Designing a minibinder against a Streptomycetaceae histidine kinase

A surface that mixes acidic side chains with exposed aromatic rings poses two chemical problems at once. A binder has to cover the nonpolar patches, and it has to repay any polar group that it cuts off from water. Our target, a histidine kinase from Streptomycetaceae (possibly a single domain of it), offers such a surface, built largely from helix and loops.

The target sequence: MSDVMAEHEAHAEQLERRVYVGLREDNLDPRHVVALACELLDRSHCTDAVLEVVERSPAEVSPAEMTALARRILDDTGFEPGFDLAPERLEVLRTALRIVARDLHTRGIDGAPEIEVLEDWFPVGAGVRLADGERLDWGSPILPNMCDDPAMALTSLATMIQESLLERTWRVWPVCPRHDLGVHGSERGGAAVWWCAGDGGHLLAPVGELSRVLGRRRGE

The starting binder, 85 residues long: SKLITLEEFNEKSDRLTNFAKDPEKLTSEDLEELAEKSRELKKDVKEVKEAAKSGGSELKEFAKELKYLYFQFRKFMFNVFADKR

Folding the sequences together gives this model.
């Protein structure tokens, strides 16, 4: 990609972020919408919403119309606000992590793990730092749009943690005590569960409730 | 100092995934060998990732592709280990 094209892409992203913040805070600056539309047009992204913004006089577009056009433009570009612009998504993950942390005790992992935003990844995502300092961020970080549904966020986080722990030691966790098989994080009935494939499939436990079926490791 | 190439990664990855194609035929010793070889492959990928931090755009793009391929490999191996335990 040429330096000119990279400069245009960075500028468009900056405008998308400003427009998103304006929409979120109900303080949209129509000049940012016009600038974004012009930048997208220069990149040959000639959607109906972009053309409408560029071709109409600012005096002809009501604030409500500009808001609708701005939402359409962001939708058309596929813009997804990151954790810095949508910090409530991080709170969804922190809540989910507290739930998964209860299950980590069955693996002998104690302490309070924390969500860590992985700024050096593309796209920017979230990983987990264990209390011992180990990062569980290798592979497939949690993306911001996975946080819109708490059950999806919990399932994705449990799965990411499970896969990262396997890579750490190559020992499977959790394990179904009846079938001696690794279980899988799965979304079933709108809930995050640990699912065992044995005997055609069965629920082992909801995520966060493994200790009810596996017990906790004792420090005795 | 030589970084793994894409061809070498694919050769190693394919050999391991083909070896583990029928998990039910794997012995405990086979799983231990798979774990060891998987650690070696991770090390190869990690070396490329580290070199890419200070490298040019071509090396950074290679590191991204290799990381994606390694993630797919890891996902496959997780299912092998989970189904065999």
């Amino acid at each position: 990609m040429s330096d000119v094209m990279a400069e245009h892409e960075a500028h468009a992203e900056q405008l998308e972020r400003r427009v998103y913040v304006g929409l979120r805070e109900d303080n949209l600056d129509p000049r940012h919408v016009v600038a974004l539309a012009c930048e997208l047009l220069d990149r040959s992204h000639c959607t109906d919403a972009v053309l409408e913004v560029v071709e109409r006089s600012p005096a002809e577009v009501s604030p409500a119309e500009m808001t609708a056009l701005a939402r359409r433009i962001l939708d058309d570009t596929g813009f997804e606000p990151g954790f810095d612009l949508a910090p409530e998504r991080l709170e969804v993950l922190r809540t989910a992590l507290r739930i998964v942390a209860r299950d980590l005790h069955t693996r002998g992992i104690d302490g309070a793990p924390e969500i860590e935003v992985l700024e050096d990844w593309f796209p920017v995502g979230a990983g987990v730092r264990l209390a011992d300092g180990e990062r569980l961020d290798w592979g497939s970080p949690i993306l911001p749009n996975m946080c819109d549904d708490p059950a999806m966020a919990l399932t994705s986080l449990a799965t990411m943690i499970q896969e990262s722990l396997l890579e750490r030691t190559w020992r499977v966790w959790p394990v179904c005590p009846r079938h001696d098989l690794g279980v899988h994080g799965s979304e079933r009935g709108g809930a995050a569960v640990w699912w065992c494939a044995g005997d055609g499939g069965h629920l082992l436990a909801p995520v966060g409730e493994l200790s009810r079926v596996l017990g906790r490791r004792r420090g005795e | 100092s030589k970084l793994i190439t894409l061809e070498e990664f694919n050769e190693k990855s394919d050999r391991l995934t083909n070896f583990a194609k029928d998990p039910e035929k794997l012995t405990s010793e086979d799983l231990e060998e798979l774990a060891e070889k998987s650690r070696e492959l991770k090390k190869d990928v990690k070396e490329v990732k580290e070199a890419a931090k200070s490298g040019g755009s071509e090396l950074k793009e290679f590191a991204k592709e290799l990381k994606y391929l390694y993630f797919q490999f890891r996902k496959f191996m997780f299912n092998v280990f989970a189904d065999k335990r």

Every structure and every effect on binding described here is computed, not measured.

The starting binder meets the target mainly through its second and third helices. Along helix 2, binder A35, S38 and R39 lie against target W170, while binder K42 and V45 touch target W138. On helix 3, binder R74 pairs with target E163 and E167, and binder F78 and F81 rest on target L166. Each trial alters the best design so far, which we call the baseline, and is judged against it.

In trial 1, introducing F78L is predicted to lower binding sharply. The binder's phenylalanine sits on helix 3 against target Q162, L166 and H184, and with leucine the binder can no longer be placed reliably. Leucine is still hydrophobic, but it is shorter and lacks a flat face, so it probably cannot span those residues as the ring does.

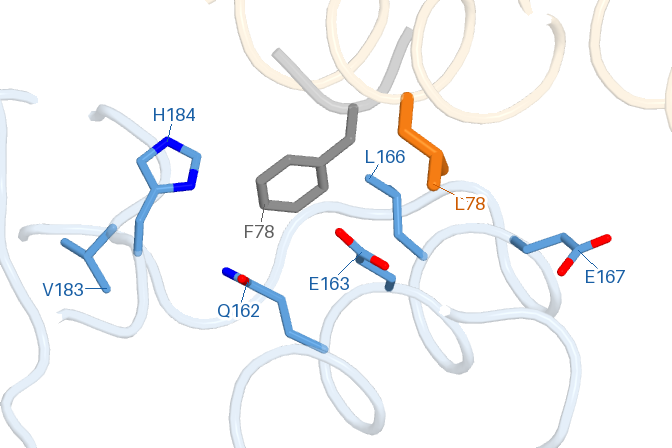
F78L near target Q162, L166 and H184, with the old side chain in gray, the new one in orange and target residues in blue. Throughout, dashed lines are the polar contacts of just the one model drawn; only those that persist from model to model count as bonds in the text.

In trial 2, predicted affinity after F78Y stands far above that of the baseline. Tyrosine keeps the ring's contacts, adds target E163 and V172, and forms hydrogen bonds to target Q162 and the backbone of target W173 and V183. Binder N79 gains a hydrogen bond to target H184, although binder R85 loses its salt bridge to target D180. The hydroxyl appears to tie the ring to polar groups that phenylalanine cannot satisfy. F78Y joins the baseline.

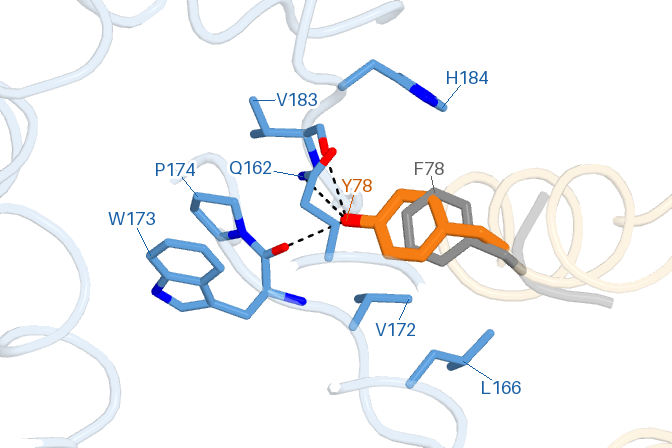
F78Y among target Q162, L166, V172, W173, V183 and H184.

Here is the call for M77Y, trial 3: predicted binding is far down. Binder M77, on helix 3, only grazes target L166 and W170, yet tyrosine here leaves no dependable model of the complex. A light contact need not mean spare room, and a rigid ring may not fit where a flexible chain does.

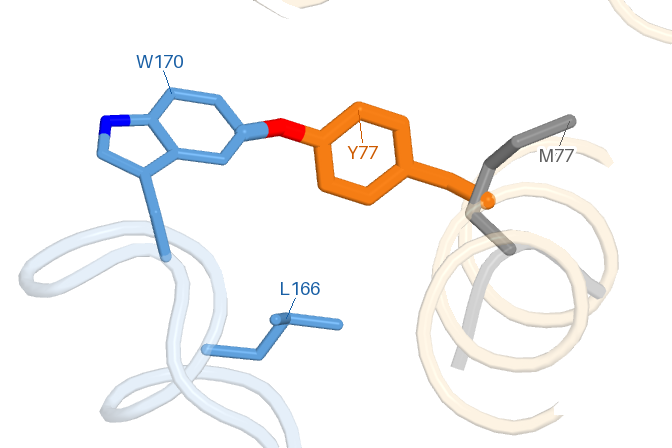
M77Y beside target L166 and W170.

In trial 4, modelled binding after Y70P is much weaker. Binder Y70 lies against target W138 and hydrogen-bonds to target E167, whereas the proline variant finds no convincing position. Proline removes both ring and hydroxyl. It also lacks a backbone NH, so it probably distorts helix 3.

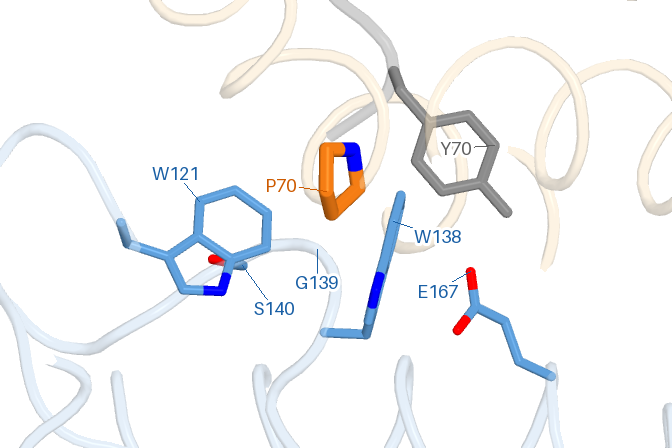
Y70P, with the variant laid onto the earlier design's pose, near target W121, W138 and E167.

In trial 5, introducing A82I is expected to lower binding greatly. Binder A82, late in helix 3, makes a backbone-to-backbone hydrogen bond with target G182. Isoleucine keeps that bond and reaches target H184, but binder Y78 loses its contact with target V172 and its bonds to the backbone of target W173 and V183. The branched side chain seems to gain its contact at the expense of more valuable ones a helical turn away.

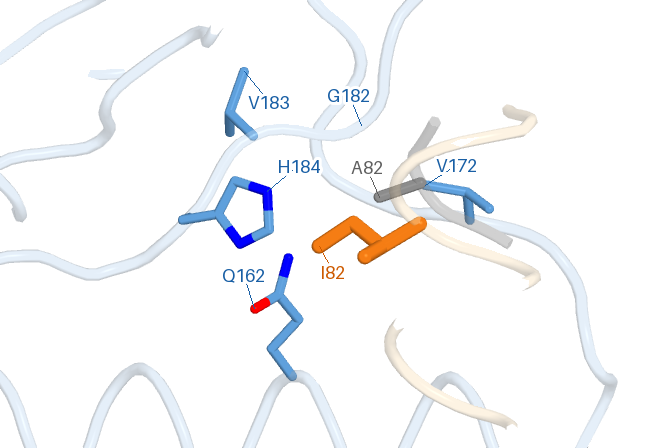
A82I beside target V172, G182, V183 and H184.

In trial 6, computed affinity after Y78I stands far below that of the baseline. Isoleucine touches target E163, L166 and W170 but makes none of tyrosine's hydrogen bonds, and binder N79 loses its bond to target H184. As with leucine, hydrophobicity alone seems insufficient at this position.

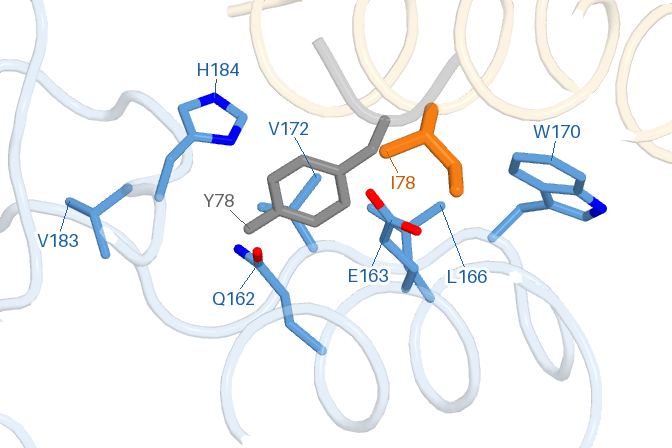
Y78I among target Q162, E163, L166, W170 and H184.

For Y78E, trial 7, the prediction is that binding is far down. Tyrosine's network of contacts gives way to a complex too uncertain to interpret. Glutamate is polar, but it has no ring, cannot donate a hydrogen bond when charged, and would bring negative charge near target E163. Any of these could contribute.

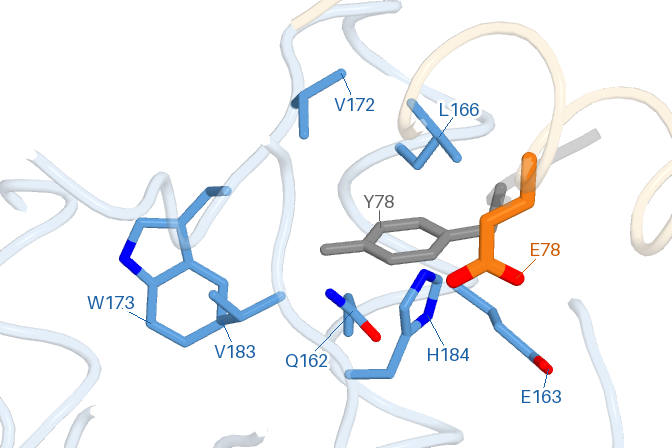
Y78E among target Q162, E163, L166, W173 and V183.

In trial 8, predicted binding after K75Y is much weaker. Binder K75, on helix 3, forms a salt bridge with target E163, and with tyrosine no reliable arrangement emerges. The likely cost is the loss of a positive charge facing an acid, perhaps compounded by the ring's bulk.

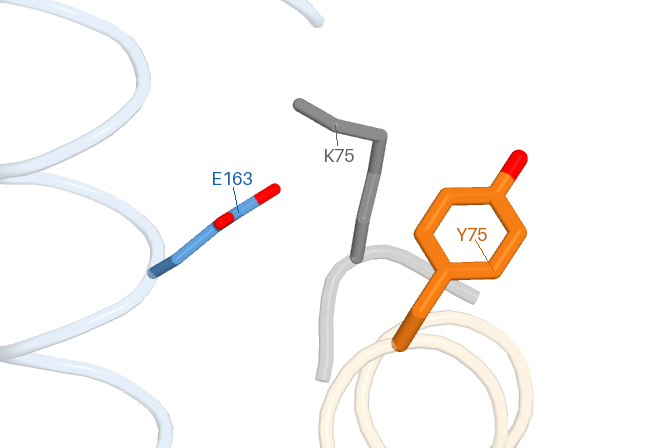
K75Y beside target E163.

In trial 9, introducing M77Q is predicted to lower binding steeply. Methionine's light touch on target L166 and W170 is again replaced by an uncertain placement of the whole binder. Glutamine is close to methionine in size, so bulk cannot explain both changes at binder position 77. Both add a polar group beside a nonpolar patch, although such slight contacts hardly account for losses this large.

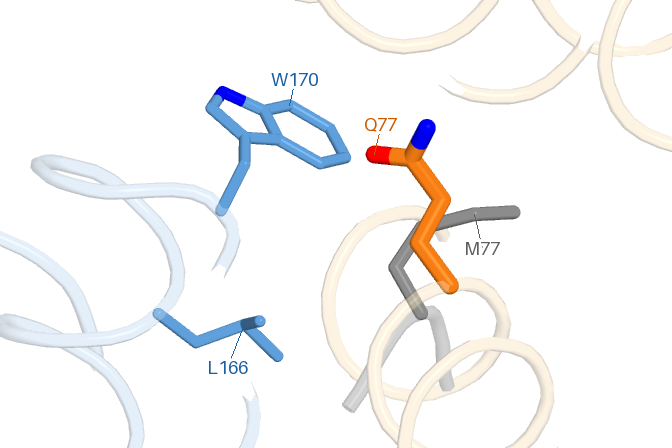
M77Q beside target L166 and W170.

In trial 10, modelled affinity after K75R stands above that of the baseline. Arginine keeps the salt bridge with target E163 and also lies closely against that residue, while binder K64 loses contact with target F122. The broad guanidinium group plausibly engages the carboxylate better than lysine's amine does. The baseline now carries K75R/F78Y.

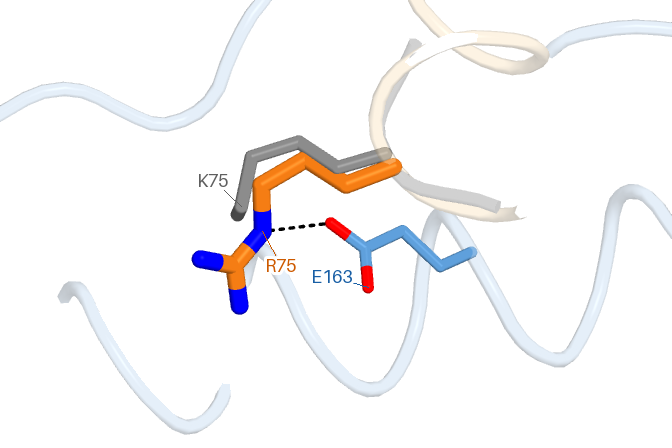
K75R beside target E163.

Here is the call for A35R, trial 11: predicted binding is down. Like alanine, arginine at this helix 2 position touches target W170, and it adds a hydrogen bond to that residue's backbone. However, it also comes close to the positive charge of target R171. Elsewhere contacts are traded, with binder Y70 reaching target W170 and binder K42 leaving target W138. Repulsion may outweigh the new bond.

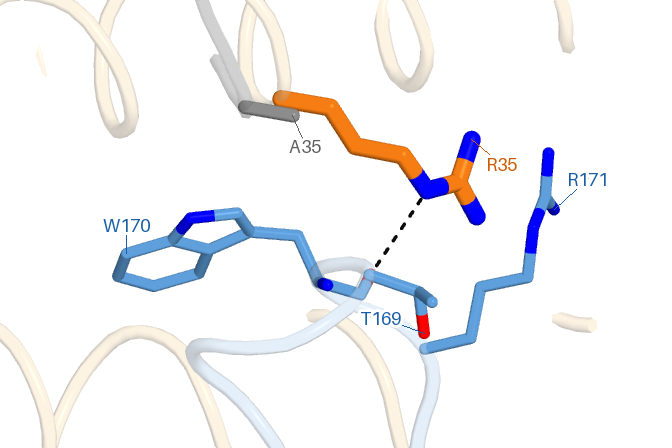
A35R near target T169, W170 and R171.

In trial 12, computed binding after R39A/S57A/F71R/Y78L is much weaker, and the binder shifts on the target. Binder position 39 skims target W170 before and after, S57A removes a hydrogen bond to target D3, and F71R exchanges contacts with target D137 and S140 for target W121. Binder L78 touches target E163, L166 and W170 without tyrosine's hydrogen bonds. Earlier trials make Y78L a natural suspect, but its share cannot be separated here.

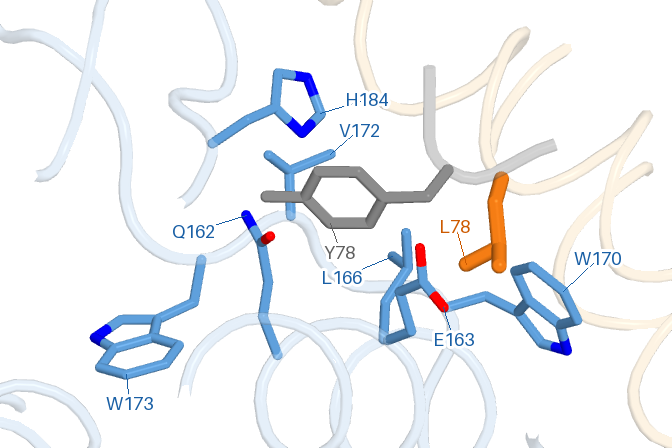
Y78L among target Q162, E163, L166, W170 and H184.

In trial 13, introducing Y78F is expected to lower binding. This reversal removes only the hydroxyl. The ring still meets target Q162, E163, L166, V172 and H184, but its hydrogen bonds vanish. Binder N79 also lets go of target H184, and binder R74 loses its salt bridge to target E163. The comparison suggests that the ring supplies the fit and the hydroxyl adds anchoring.

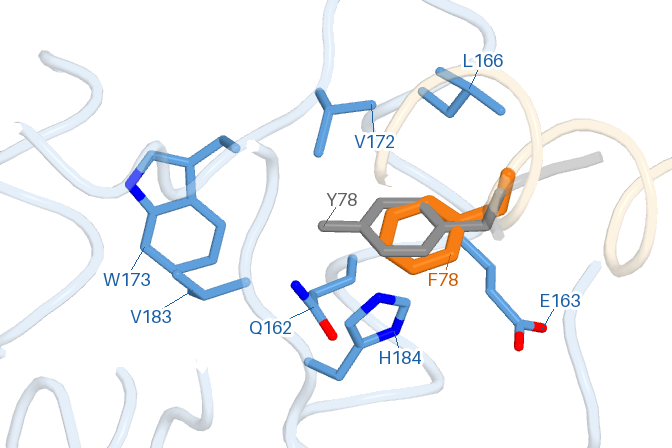
Y78F among target Q162, L166, V172, W173, V183 and H184.

In trial 14, predicted affinity after A35R/S38Q/K49R/F81L stands above that of the baseline. On helix 2, binder R35 stays against target W170, and S38Q trades contact with that tryptophan for a hydrogen bond to target E167. Binder position 49 moves from target W138 to target D120 and W121. On helix 3, binder L81 covers target L166 and W170 as phenylalanine did.

Binder A52 now reaches target F122 and binder K53 forms a salt bridge with target D120, while some packing around target E167 is lost. A wider hold on the target's D120 to F122 loop may explain the gain, but no single change earns the credit. Notice that A35R, unfavorable alone, is accommodated in this company. All four changes enter the baseline.

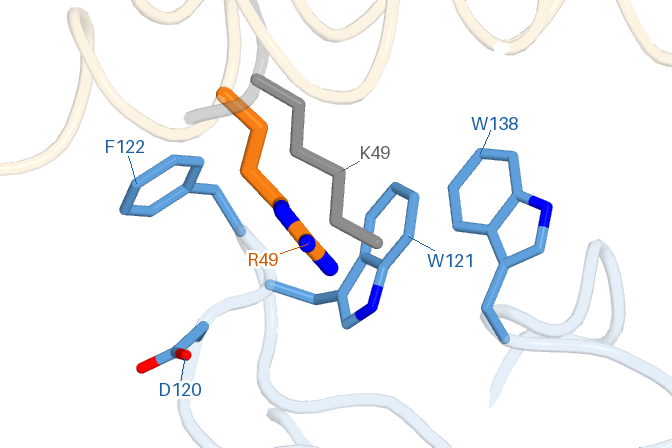
K49R, with the old binder laid onto the new pose, near target D120, W121, F122 and W138.

For R74K, trial 15, the prediction is that binding is down. From helix 3, binder R74 forms salt bridges with target D137, E163 and E167 and a hydrogen bond to the backbone of target M160. Lysine retains only the bridge to E167 and bonds instead to the backbone of target W138. Binder Q38 also loses its bond to target E167. The charge is unchanged, so arginine's advantage probably lies in its reach and its ability to engage several partners at once.

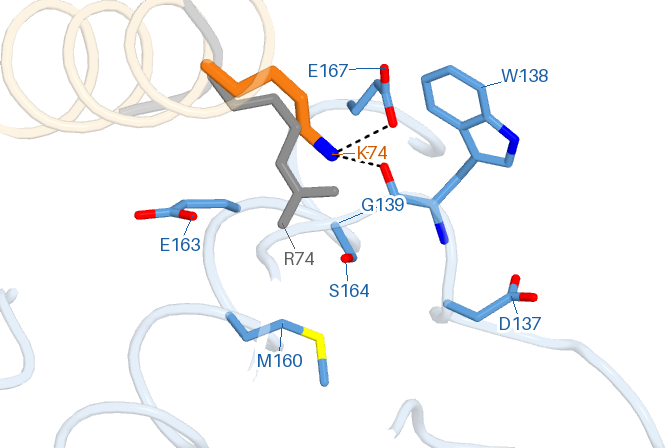
R74K among target D137, W138, M160, E163 and E167.

In trial 16, modelled binding after S57E is about the same. Binder S57, on helix 3, only brushes target E9, and glutamate puts a like charge near it. At the edge of an interface, water can presumably screen such a pair. The baseline keeps its serine.

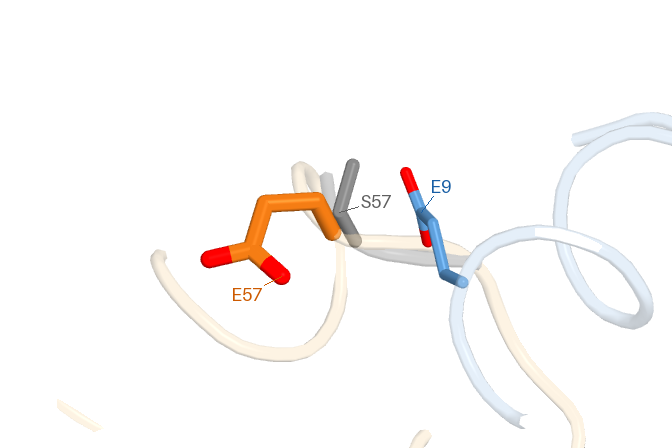
S57E beside target E9.

In trial 17, introducing L31I/K42L/R74M/R75E is predicted to lower binding severely, and no trustworthy complex results. Binder L31, on helix 2, has no lasting target contact, but binder K42, R74 and R75 all form salt bridges within the target's cluster of D137, E163 and E167. Removing two positive charges and reversing a third probably leaves those acids without partners, although the changes are not tested separately.

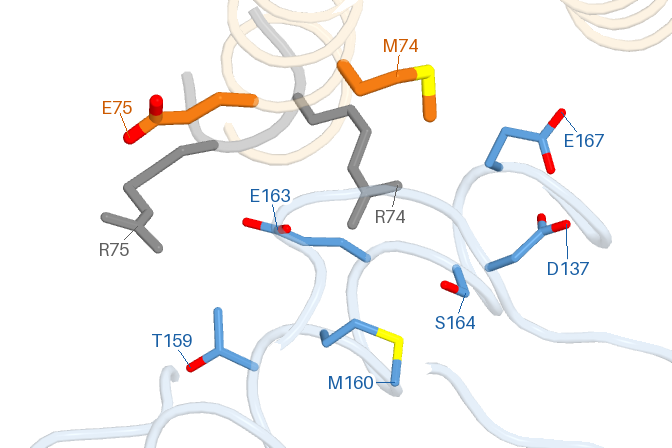
R74M/R75E near target D137, M160, E163, S164 and E167.

The best design overall is that of trial 14. It carries A35R/S38Q/K49R/K75R/F78Y/F81L and is predicted to bind far better than the starting binder.

Its sequence: SKLITLEEFNEKSDRLTNFAKDPEKLTSEDLEELREKQRELKKDVKEVREAAKSGGSELKEFAKELKYLYFQFRRFMYNVLADKR

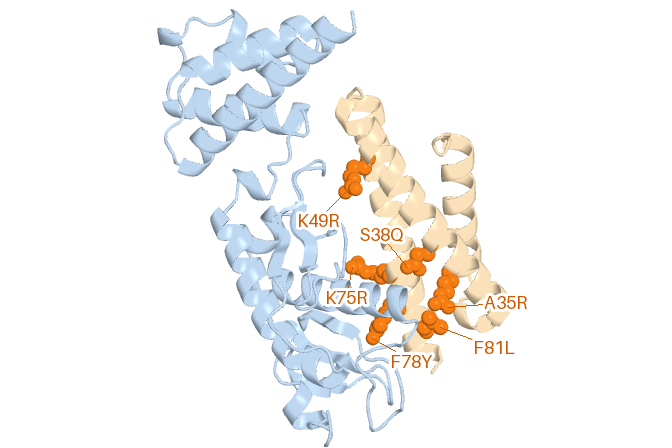
The whole final complex, with the target in pale blue, the binder in pale orange and side chains that differ from the start as orange spheres.

The predictions favor a binder anchored by helix 3. At binder position 78 they favor tyrosine, whose ring lies against target L166 and V172 while its hydroxyl reaches the target backbone. Facing the acidic cluster, they prefer arginine to lysine at binder positions 74 and 75. Around these anchors they favor keeping binder Y70 against target W138, a flexible, nonpolar methionine at 77 and a small alanine at 82. Helix 2 broadens the interface, with binder Q38 and K42 engaging target E167 and binder R49, A52 and K53 meeting the target's D120 to F122 loop, although the changes on this helix are supported only as a set with F81L.

The same predictions argue against aliphatic or acidic side chains at binder position 78, polar replacements at 77, branched bulk at 82, proline at 70, and arginine introduced alone at 35. They also argue against giving up positive charge where the binder faces target D137, E163 and E167.